The surface covered by the nanobody lay on a peptidase from Gammaproteobacteria, where a helix near the start of the chain met the end of another helix, a pair of strand ends and the loops around them. All structures and outcomes described here were computed, and none was measured in an experiment.

Target sequence: MRIRHKALRRFWMSDGSVRTGLDAAMLPRIRLVLTVLSQSDGPEGMRGNPGWGLHRLKGDLAEFWSVRITGNWRIVFRFENGEAIDVNLVDYH

Starting nanobody, numbered sequentially along the chain: QVQLQESGGGLVQPGGSLRLSCAASGLTSRNFIMGWFRQAPGKEREFVAMIWWSDGETDYADSVKGRFTISRDNGKNTVYLQMDSLKPEDTAVYYCAAGPSYYDSSGRFRSKVSWGQGTQVTVSS

Backbone model:
């Protein structure tokens, strides 16, 4: 799994002990989503989580998928060679 | 089982240099990250630097950028942290971390971060 977002990456690599730059309210969902994503070899591994709102993005981002964290915040990602890559934390408006 | 062996810590004067090493064994994937974290007494563990094994991409904490350099030896599964222009605030236990990839006994891909035991770096006159 390759995480683009710096704060998210540092959080994951530290087993959650480094939380700088992340809202505490997001951390439980972030940890769960990243755990499932790290165990997945494709978007199918992310299915079966109703509250996550898993969907494919459109246009120039059509390779990307999105899951909901809280409010307007999302984790977006794509798969290449059975690995989650370009994993990012974004604010949808 | 990923195992990490750290070395290179010690006592140095301000403005001095140290080079930390971390040798990894038991890595079974090319999709792993190695990095350094540090913890001073009474403080939270903080990120220092990391490197992606596959392509050599790096990330640094702002507090060490320009003074510390992370590098790798592809042939030995070893990373180095070159620490230059050391300051008293760099005093900490430095931990190597490796992860998050392995295949378990059932052949399933797993993600787990492994930690070294730490090496003390002390910057004092």
């Amino acid at each position: 799994m390759r995480i683009r977002h710096k704060a998210l990456r540092r959080f994951w690599m530290s087993d959650g002990s480094v939380r700088t730059g992340l809202d505490a309210a997001m951390l439980p969902r972030i940890r769960l989503v990243l755990t499932v994503l790290s165990q997945s070899d494709g978007p199918e591994g992310m299915r079966g989580n109703p509250g996550w709102g898993l969907h494919r993005l459109k246009g120039d981002l059509a390779e990307f998928w999105s899951v909901r964290i809280t409010g307007n915040w999302r984790i977006v990602f794509r798969f290449e060679n059975g690995e989650a890559i370009d994993v990012n934390l974004v604010d949808y408006h | 089982q990923v195992q990490l062996q750290e070395s290179g810590g010690g006592l140095v004067q301000p403005g001095g240099s140290l080079r930390l090493s971390c040798a990894a064994s038991g890595l079974t994937s090319r999709n792993f990250i190695m990095g350094w974290f540090r913890q001073a007494p009474g403080k939270e563990r903080e990120f220092v630097a990391m490197i992606w094994w596959s392509d050599g991409e790096t990330d640094y904490a702002d507090s060490v950028k320009g003074r510390f350099t992370i590098s790798r030896d592809n042939g030995k599964n070893t990373v180095y942290l070159q620490m230059d222009s050391l300051k008293p605030e760099d005093t900490a236990v430095y931990y190597c971390a490796a992860g998050p990839s392995y295949y378990d006994s059932s052949g399933r891909f797993r993600s787990k971060v492994s930690w070294g035991q730490g090496t003390q770096v002390t910057v004092s006159s």

The target's first helix presented K6, R9, R10, W12, M13 and S14, flanked in sequence by M1 and R2 and by S17, V18 and R19. The stretches from S38 to D41 and from E80 to E83 completed the surface. The starting nanobody could not be placed on the target with confidence, but it served as the first incumbent, the design that each candidate was built on and compared with until a better one replaced it.

The first candidate changed D to R at position 59, in the binder's CDR2, and was predicted to bind less avidly than the incumbent. The mutation reversed a charge, but neither design had a reliable pose from which to read the cause.

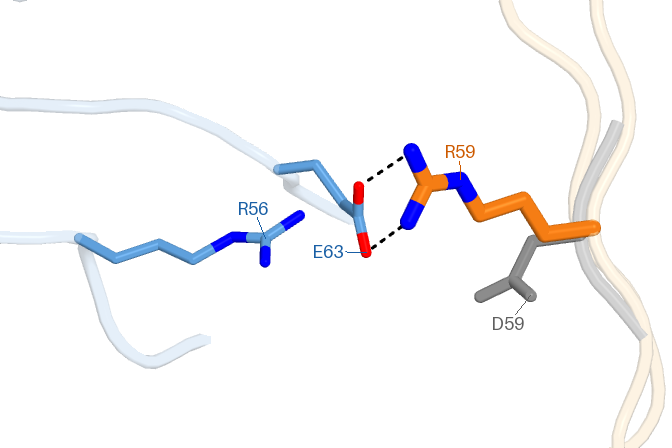
D to R at position 59 near target R56 and E63, with the old binder laid onto the new pose, the old side chain gray, the new one orange and the target's residues blue. In every panel, a dashed line is a polar contact in that particular model; the text counts only contacts that most of the models share.

With A to I at position 97, at the start of CDR3, predicted binding dropped. A bulkier, branched side chain left the placement uncertain, so no contact explained the loss.

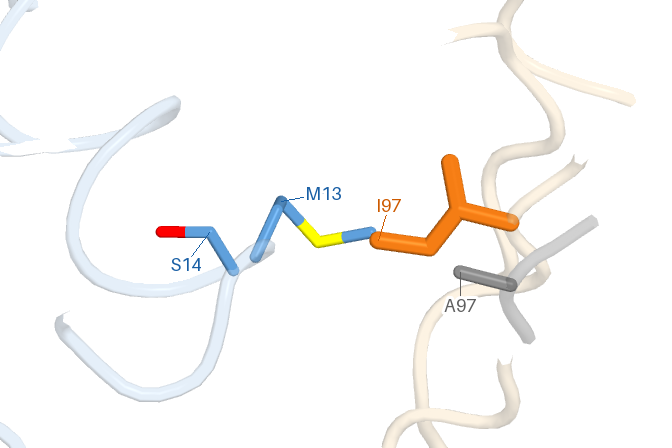
A to I at position 97, with target M13 and S14.

Relative to the incumbent, S to V at position 111 in CDR3 made a poorer predicted binder. Valine removed a hydroxyl capable of hydrogen bonding, although no partner could be assigned to it at this stage.

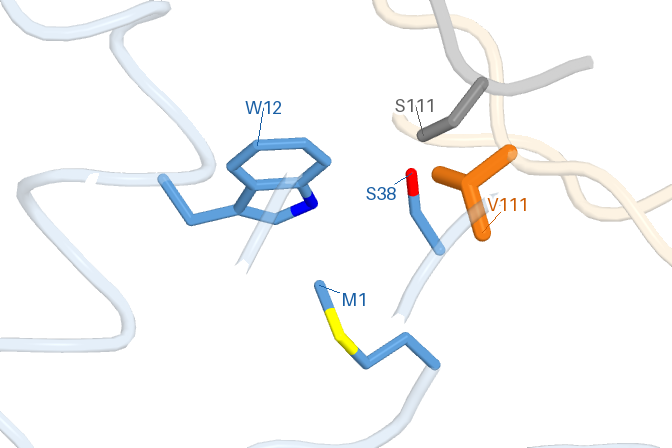
S to V at position 111, with target M1, W12 and S38.

D to L at position 55 in CDR2 was expected to leave the nanobody less able to bind. Trading a carboxylate for a hydrophobic group of similar size did not settle the pose.

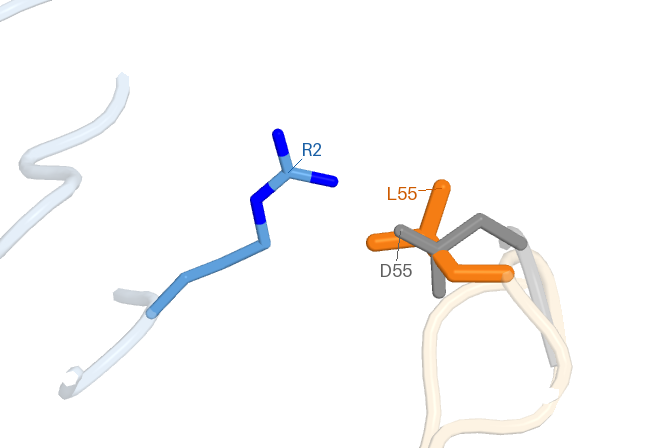
D to L at position 55, with target R2.

The next candidate combined E to N at position 57 in CDR2 with A to I at position 97 and V to I at position 113 in CDR3, and lowered computed affinity. Its placement was again unreliable. The mutation at 97 had already been unfavorable alone, and the effects of the other two could not be separated.

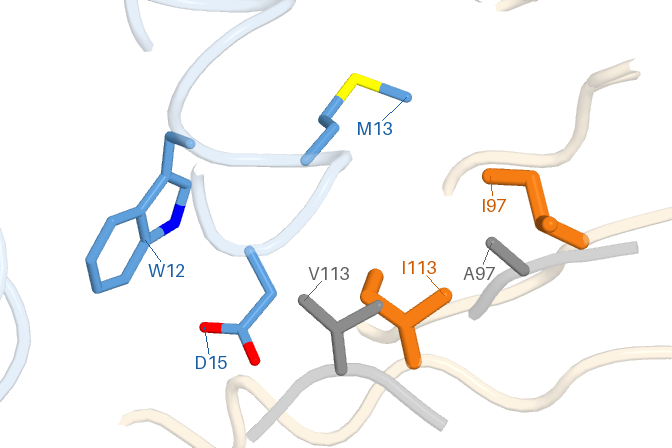
V to I at position 113 and A to I at position 97, with target W12, M13 and D15.

The candidate with E to Y at position 57 was predicted to bind less avidly than the incumbent. Like the asparagine before it, tyrosine removed a negative charge from CDR2, a possible common cause that the uncertain structures could not confirm.

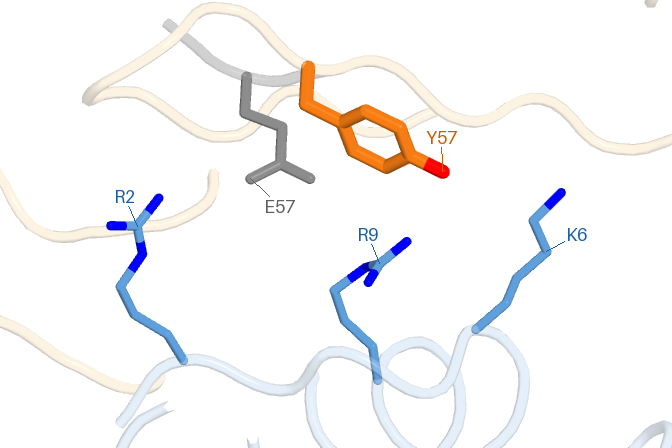
E to Y at position 57, with target R2, K6 and R9.

Given S to V at position 54, also in CDR2, modelled binding fell. A small polar residue became a branched hydrophobic one, with no dependable contacts to interpret. The starting design remained the incumbent.

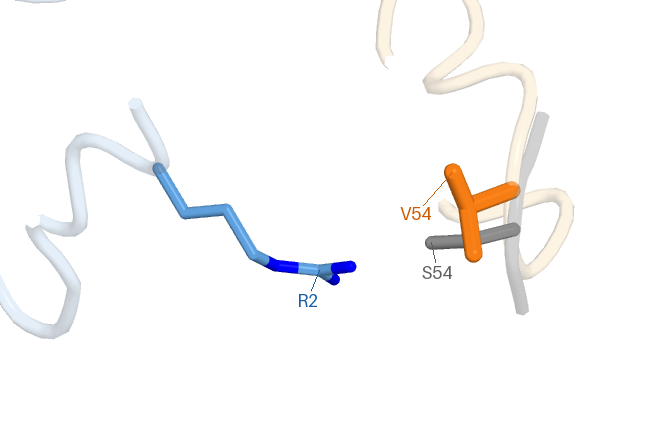
S to V at position 54, with target R2.

K to G at position 112 in CDR3 made the nanobody a better predicted binder, and it now took up a well-defined pose. G112 only grazed target D15, so the gain probably came from something other than its own contact. Removing a long, positive side chain may have eased the approach to a surface rich in arginine, or glycine may have let the loop bend more favorably. This candidate became the incumbent.

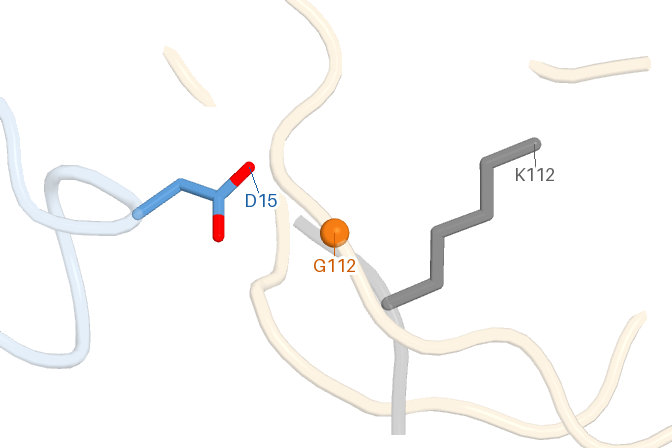
K to G at position 112, with target D15.

On that background, W to E at position 52 in CDR2 was expected to leave the nanobody far less able to bind. W52 had rested against target R2 and R9, and with glutamate the pose became uncertain. A broad aromatic ring is a good partner for arginine, and this incumbent apparently depended on it.

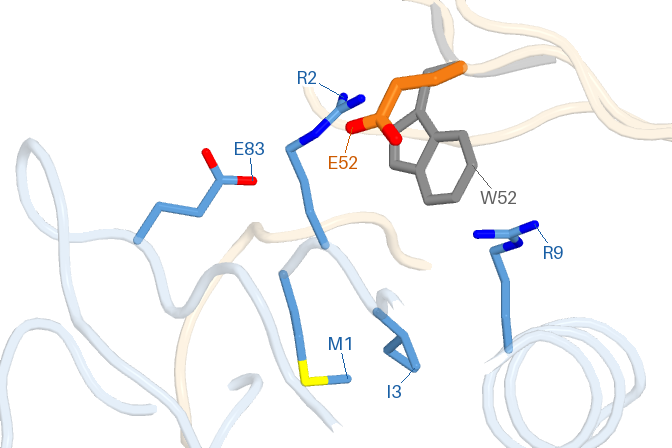
W to E at position 52, with the variant laid onto the earlier design's pose beside target M1, R2, I3, R9 and E83.

Against the same baseline, I to G at position 33 in CDR1 lowered predicted affinity. I33 had packed against target M13, and the glycine candidate had no reliable placement. Deleting the side chain likely took hydrophobic cover away from the methionine.

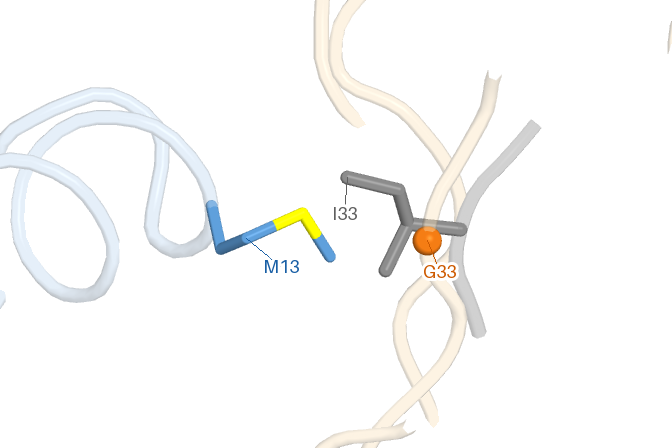
I to G at position 33, with target M13.

A candidate carrying D to H at position 55 in CDR2, with A to E at position 98 and G to N at position 99 in CDR3, was predicted to bind far less avidly. D55 had formed a salt bridge with target R2, while A98 and G99 had lightly touched target M13. The pose lost its definition. Either removing the acid or putting larger, polar groups beside the methionine could have been responsible.

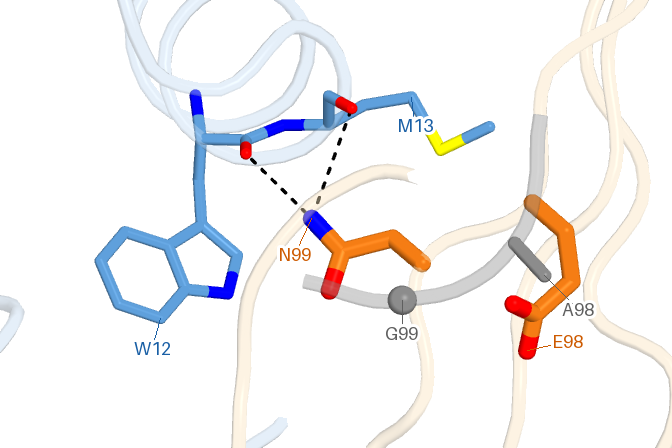
G to N at position 99 and A to E at position 98, with target W12 and M13.

With I to W at position 33, computed binding dropped steeply. Isoleucine's contact with target M13 gave way to an uncertain placement, perhaps because the indole did not fit. Together with the glycine result, this suggested a space suited to a medium-sized hydrophobic side chain.

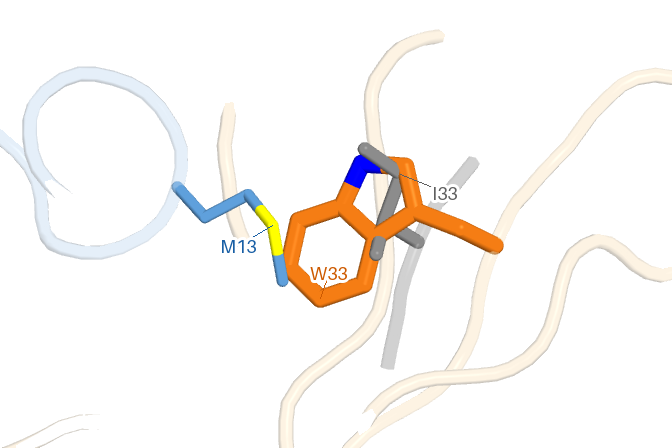
I to W at position 33, with target M13.

D to E at position 59 made a far poorer predicted binder than the incumbent. D59 had formed salt bridges with target R9 and R10, whereas the glutamate candidate could not be placed reliably. Since the charge was unchanged and the side chain only one methylene longer, the exact position of the carboxylate seemed to matter.

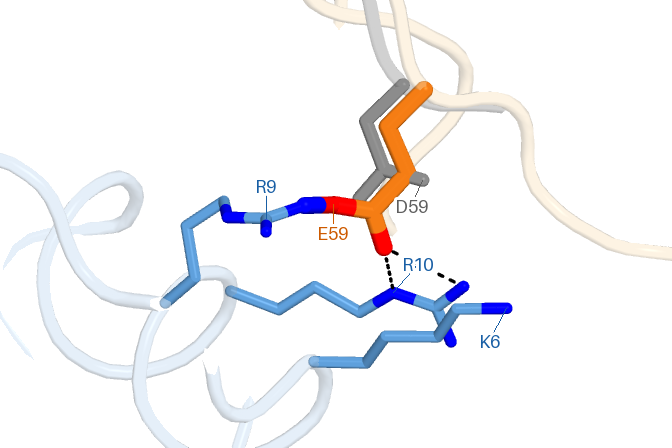
D to E at position 59, with target K6, R9 and R10.

Three CDR3 mutations, G to A at position 99, P to Y at position 100 and F to R at position 109, were together expected to leave the nanobody far better able to bind. A99 packed against target M13, which glycine had only brushed. P100 had lain against target W12 and M13, but Y100 found no consistent partner. At 109, phenylalanine's contact with target Q39 was replaced by a hydrogen bond from arginine to the backbone of target G82.

Elsewhere, binder N31 gained a hydrogen bond to target E83, I33 reached target R9, and D59 added a salt bridge with target K6. The extra methyl beside the methionine, the arginine near an acidic turn and the release of proline's backbone constraint were all plausible contributors, but none was tested alone. All three mutations joined G112 in the new incumbent.

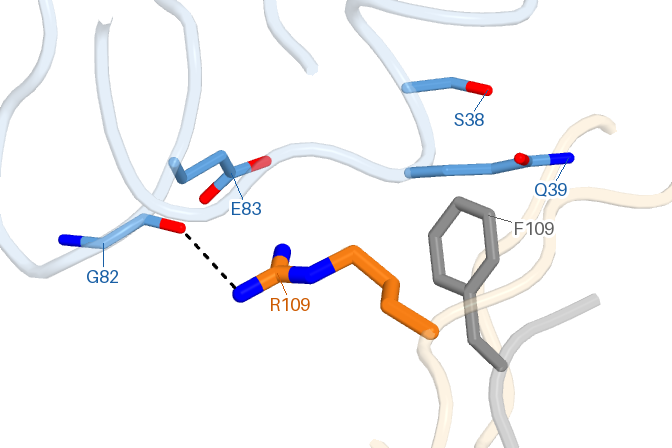
F to R at position 109, with the old binder laid onto the new pose beside target S38, Q39, G82 and E83.

From this baseline, D to Q at position 55 lowered modelled affinity. The salt bridge with target R2 disappeared, and glutamine made no lasting contact. Binder E57 also lost its bridge to R2, and N31 its hydrogen bond to target E83. Binder R109 moved its hydrogen bond from the backbone of target G82 to that of N81 and settled against G82 and E83. As with leucine and histidine here, the missing negative charge was a likely cost.

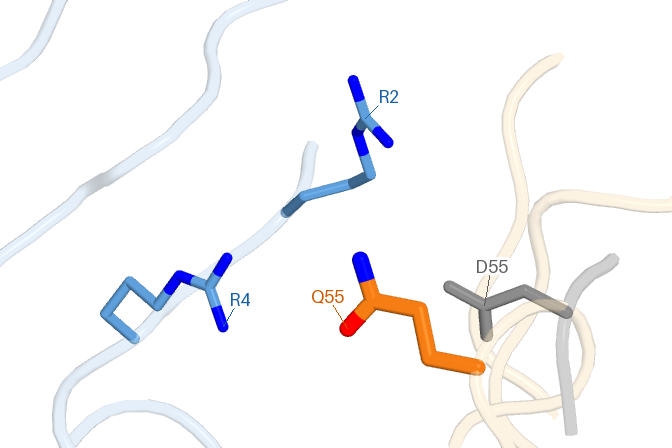
D to Q at position 55, with target R2 and R4.

W to E at position 52, tried again on the current incumbent, was predicted to bind more avidly. Tryptophan had packed against target R2 and R9, which glutamate only skimmed. Binder D55 and E57 lost their salt bridges to R2, and N31 its hydrogen bond to target E83. Binder R109 gained a hydrogen bond to the backbone of target N81 and packing against G82 and E83.

Much the same rearrangement had accompanied the previous candidate's decline, so the contacts did not explain the gain. One difference was that this mutation added negative charge near the target's arginines, where the previous one removed it. The altered CDR3 may also have held the nanobody well enough to make the tryptophan dispensable. E52 was carried forward.

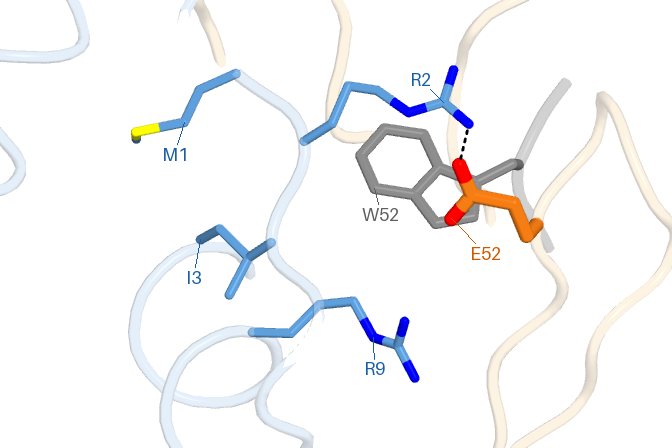
W to E at position 52, with target M1, R2, I3 and R9.

Given D to F at position 59, predicted binding fell sharply. D59 had lain against target K6 and formed a salt bridge with R10, and with phenylalanine no dependable pose remained. Positive, longer acidic and aromatic replacements had now all fared worse, pointing to a need for both aspartate's charge and its short reach.

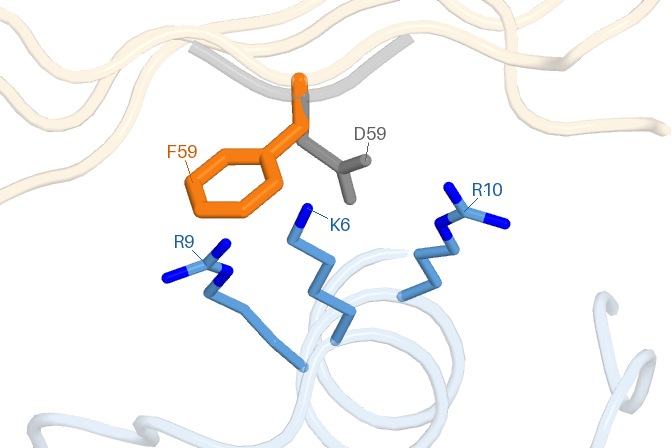
D to F at position 59, with the variant laid onto the earlier design's pose beside target K6, R9 and R10.

Relative to the incumbent, A to F at position 98 in CDR3 made a far poorer predicted binder. The ring touched target M13 no more closely than alanine had, and a new salt bridge between binder E52 and target R9 did not compensate. The contacts left the loss unexplained, though the bulk may have strained the base of the loop.

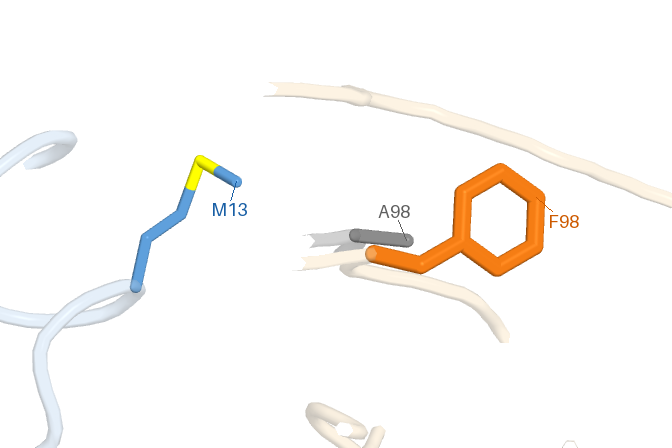
A to F at position 98, with target M13.

G to F at position 35 in CDR1 was expected to leave the nanobody far less able to bind. G35 had been just within reach of target M13, whereas F35 lay against target S14 and V18 in a different pose. The ring probably filled space that the methionine needed and displaced the binder.

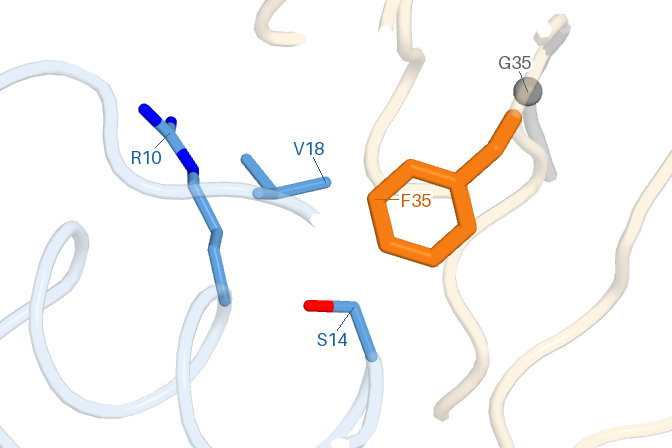
G to F at position 35, with the old binder laid onto the new pose beside target R10, S14 and V18.

The best design overall therefore carried W to E at position 52, G to A at position 99, P to Y at position 100, F to R at position 109 and K to G at position 112. It was predicted to bind far better than the starting nanobody, through a confidently modelled interface.

Final sequence: QVQLQESGGGLVQPGGSLRLSCAASGLTSRNFIMGWFRQAPGKEREFVAMIEWSDGETDYADSVKGRFTISRDNGKNTVYLQMDSLKPEDTAVYYCAAAYSYYDSSGRRRSGVSWGQGTQVTVSS

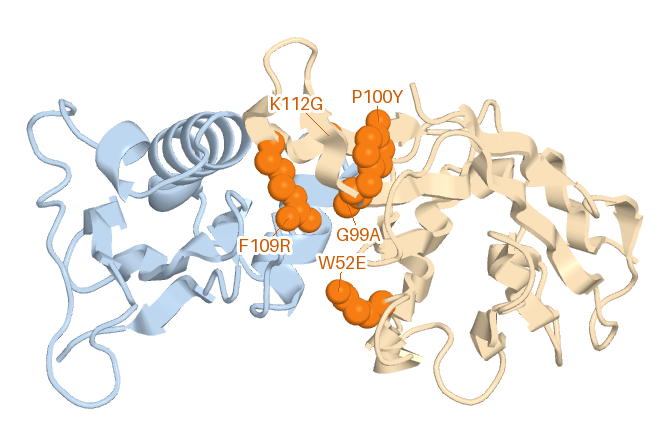
The whole final complex, with the target pale blue, the binder pale orange and the side chains that differ from the start as orange spheres.

The predictions favored a binder that surrounded target M13 with hydrophobic groups while leaving room for it. Binder I33, M50 and V113 supplied that cover together with framework F37, which also met target S14 and V18. Framework W115 hydrogen bonded to the methionine's backbone. A medium aliphatic side chain suited position 33, and small ones suited 35, 98 and 99.

Opposite the target's basic residues, the predictions favored an acidic CDR2. Binder E57 paired with target R9 and D59 with target R10, which also contacted framework F47 and the backbone of Y60. Framework E44 paired with target R19. Aspartate was preferred at 55 whenever it was tested, although its salt bridge did not survive into the final design, and glutamate at 52 helped only after CDR3 had changed.

Along CDR3, the favored design placed arginines against the acidic and polar part of the site. R108 formed a salt bridge with target D41, R109 engaged target E83 and the backbone of N81, and R110 bonded to the backbone of target Q39. Serine at 111 hydrogen bonded to the backbones of target M1 and S38, and glycine was preferred to lysine at 112. The predictions argued against large aromatics at 33, 35 and 98, glycine at 33, branched hydrophobic replacements at 54, 97 and 111, and removing acids from CDR2, where even lengthening D59 to glutamate was costly.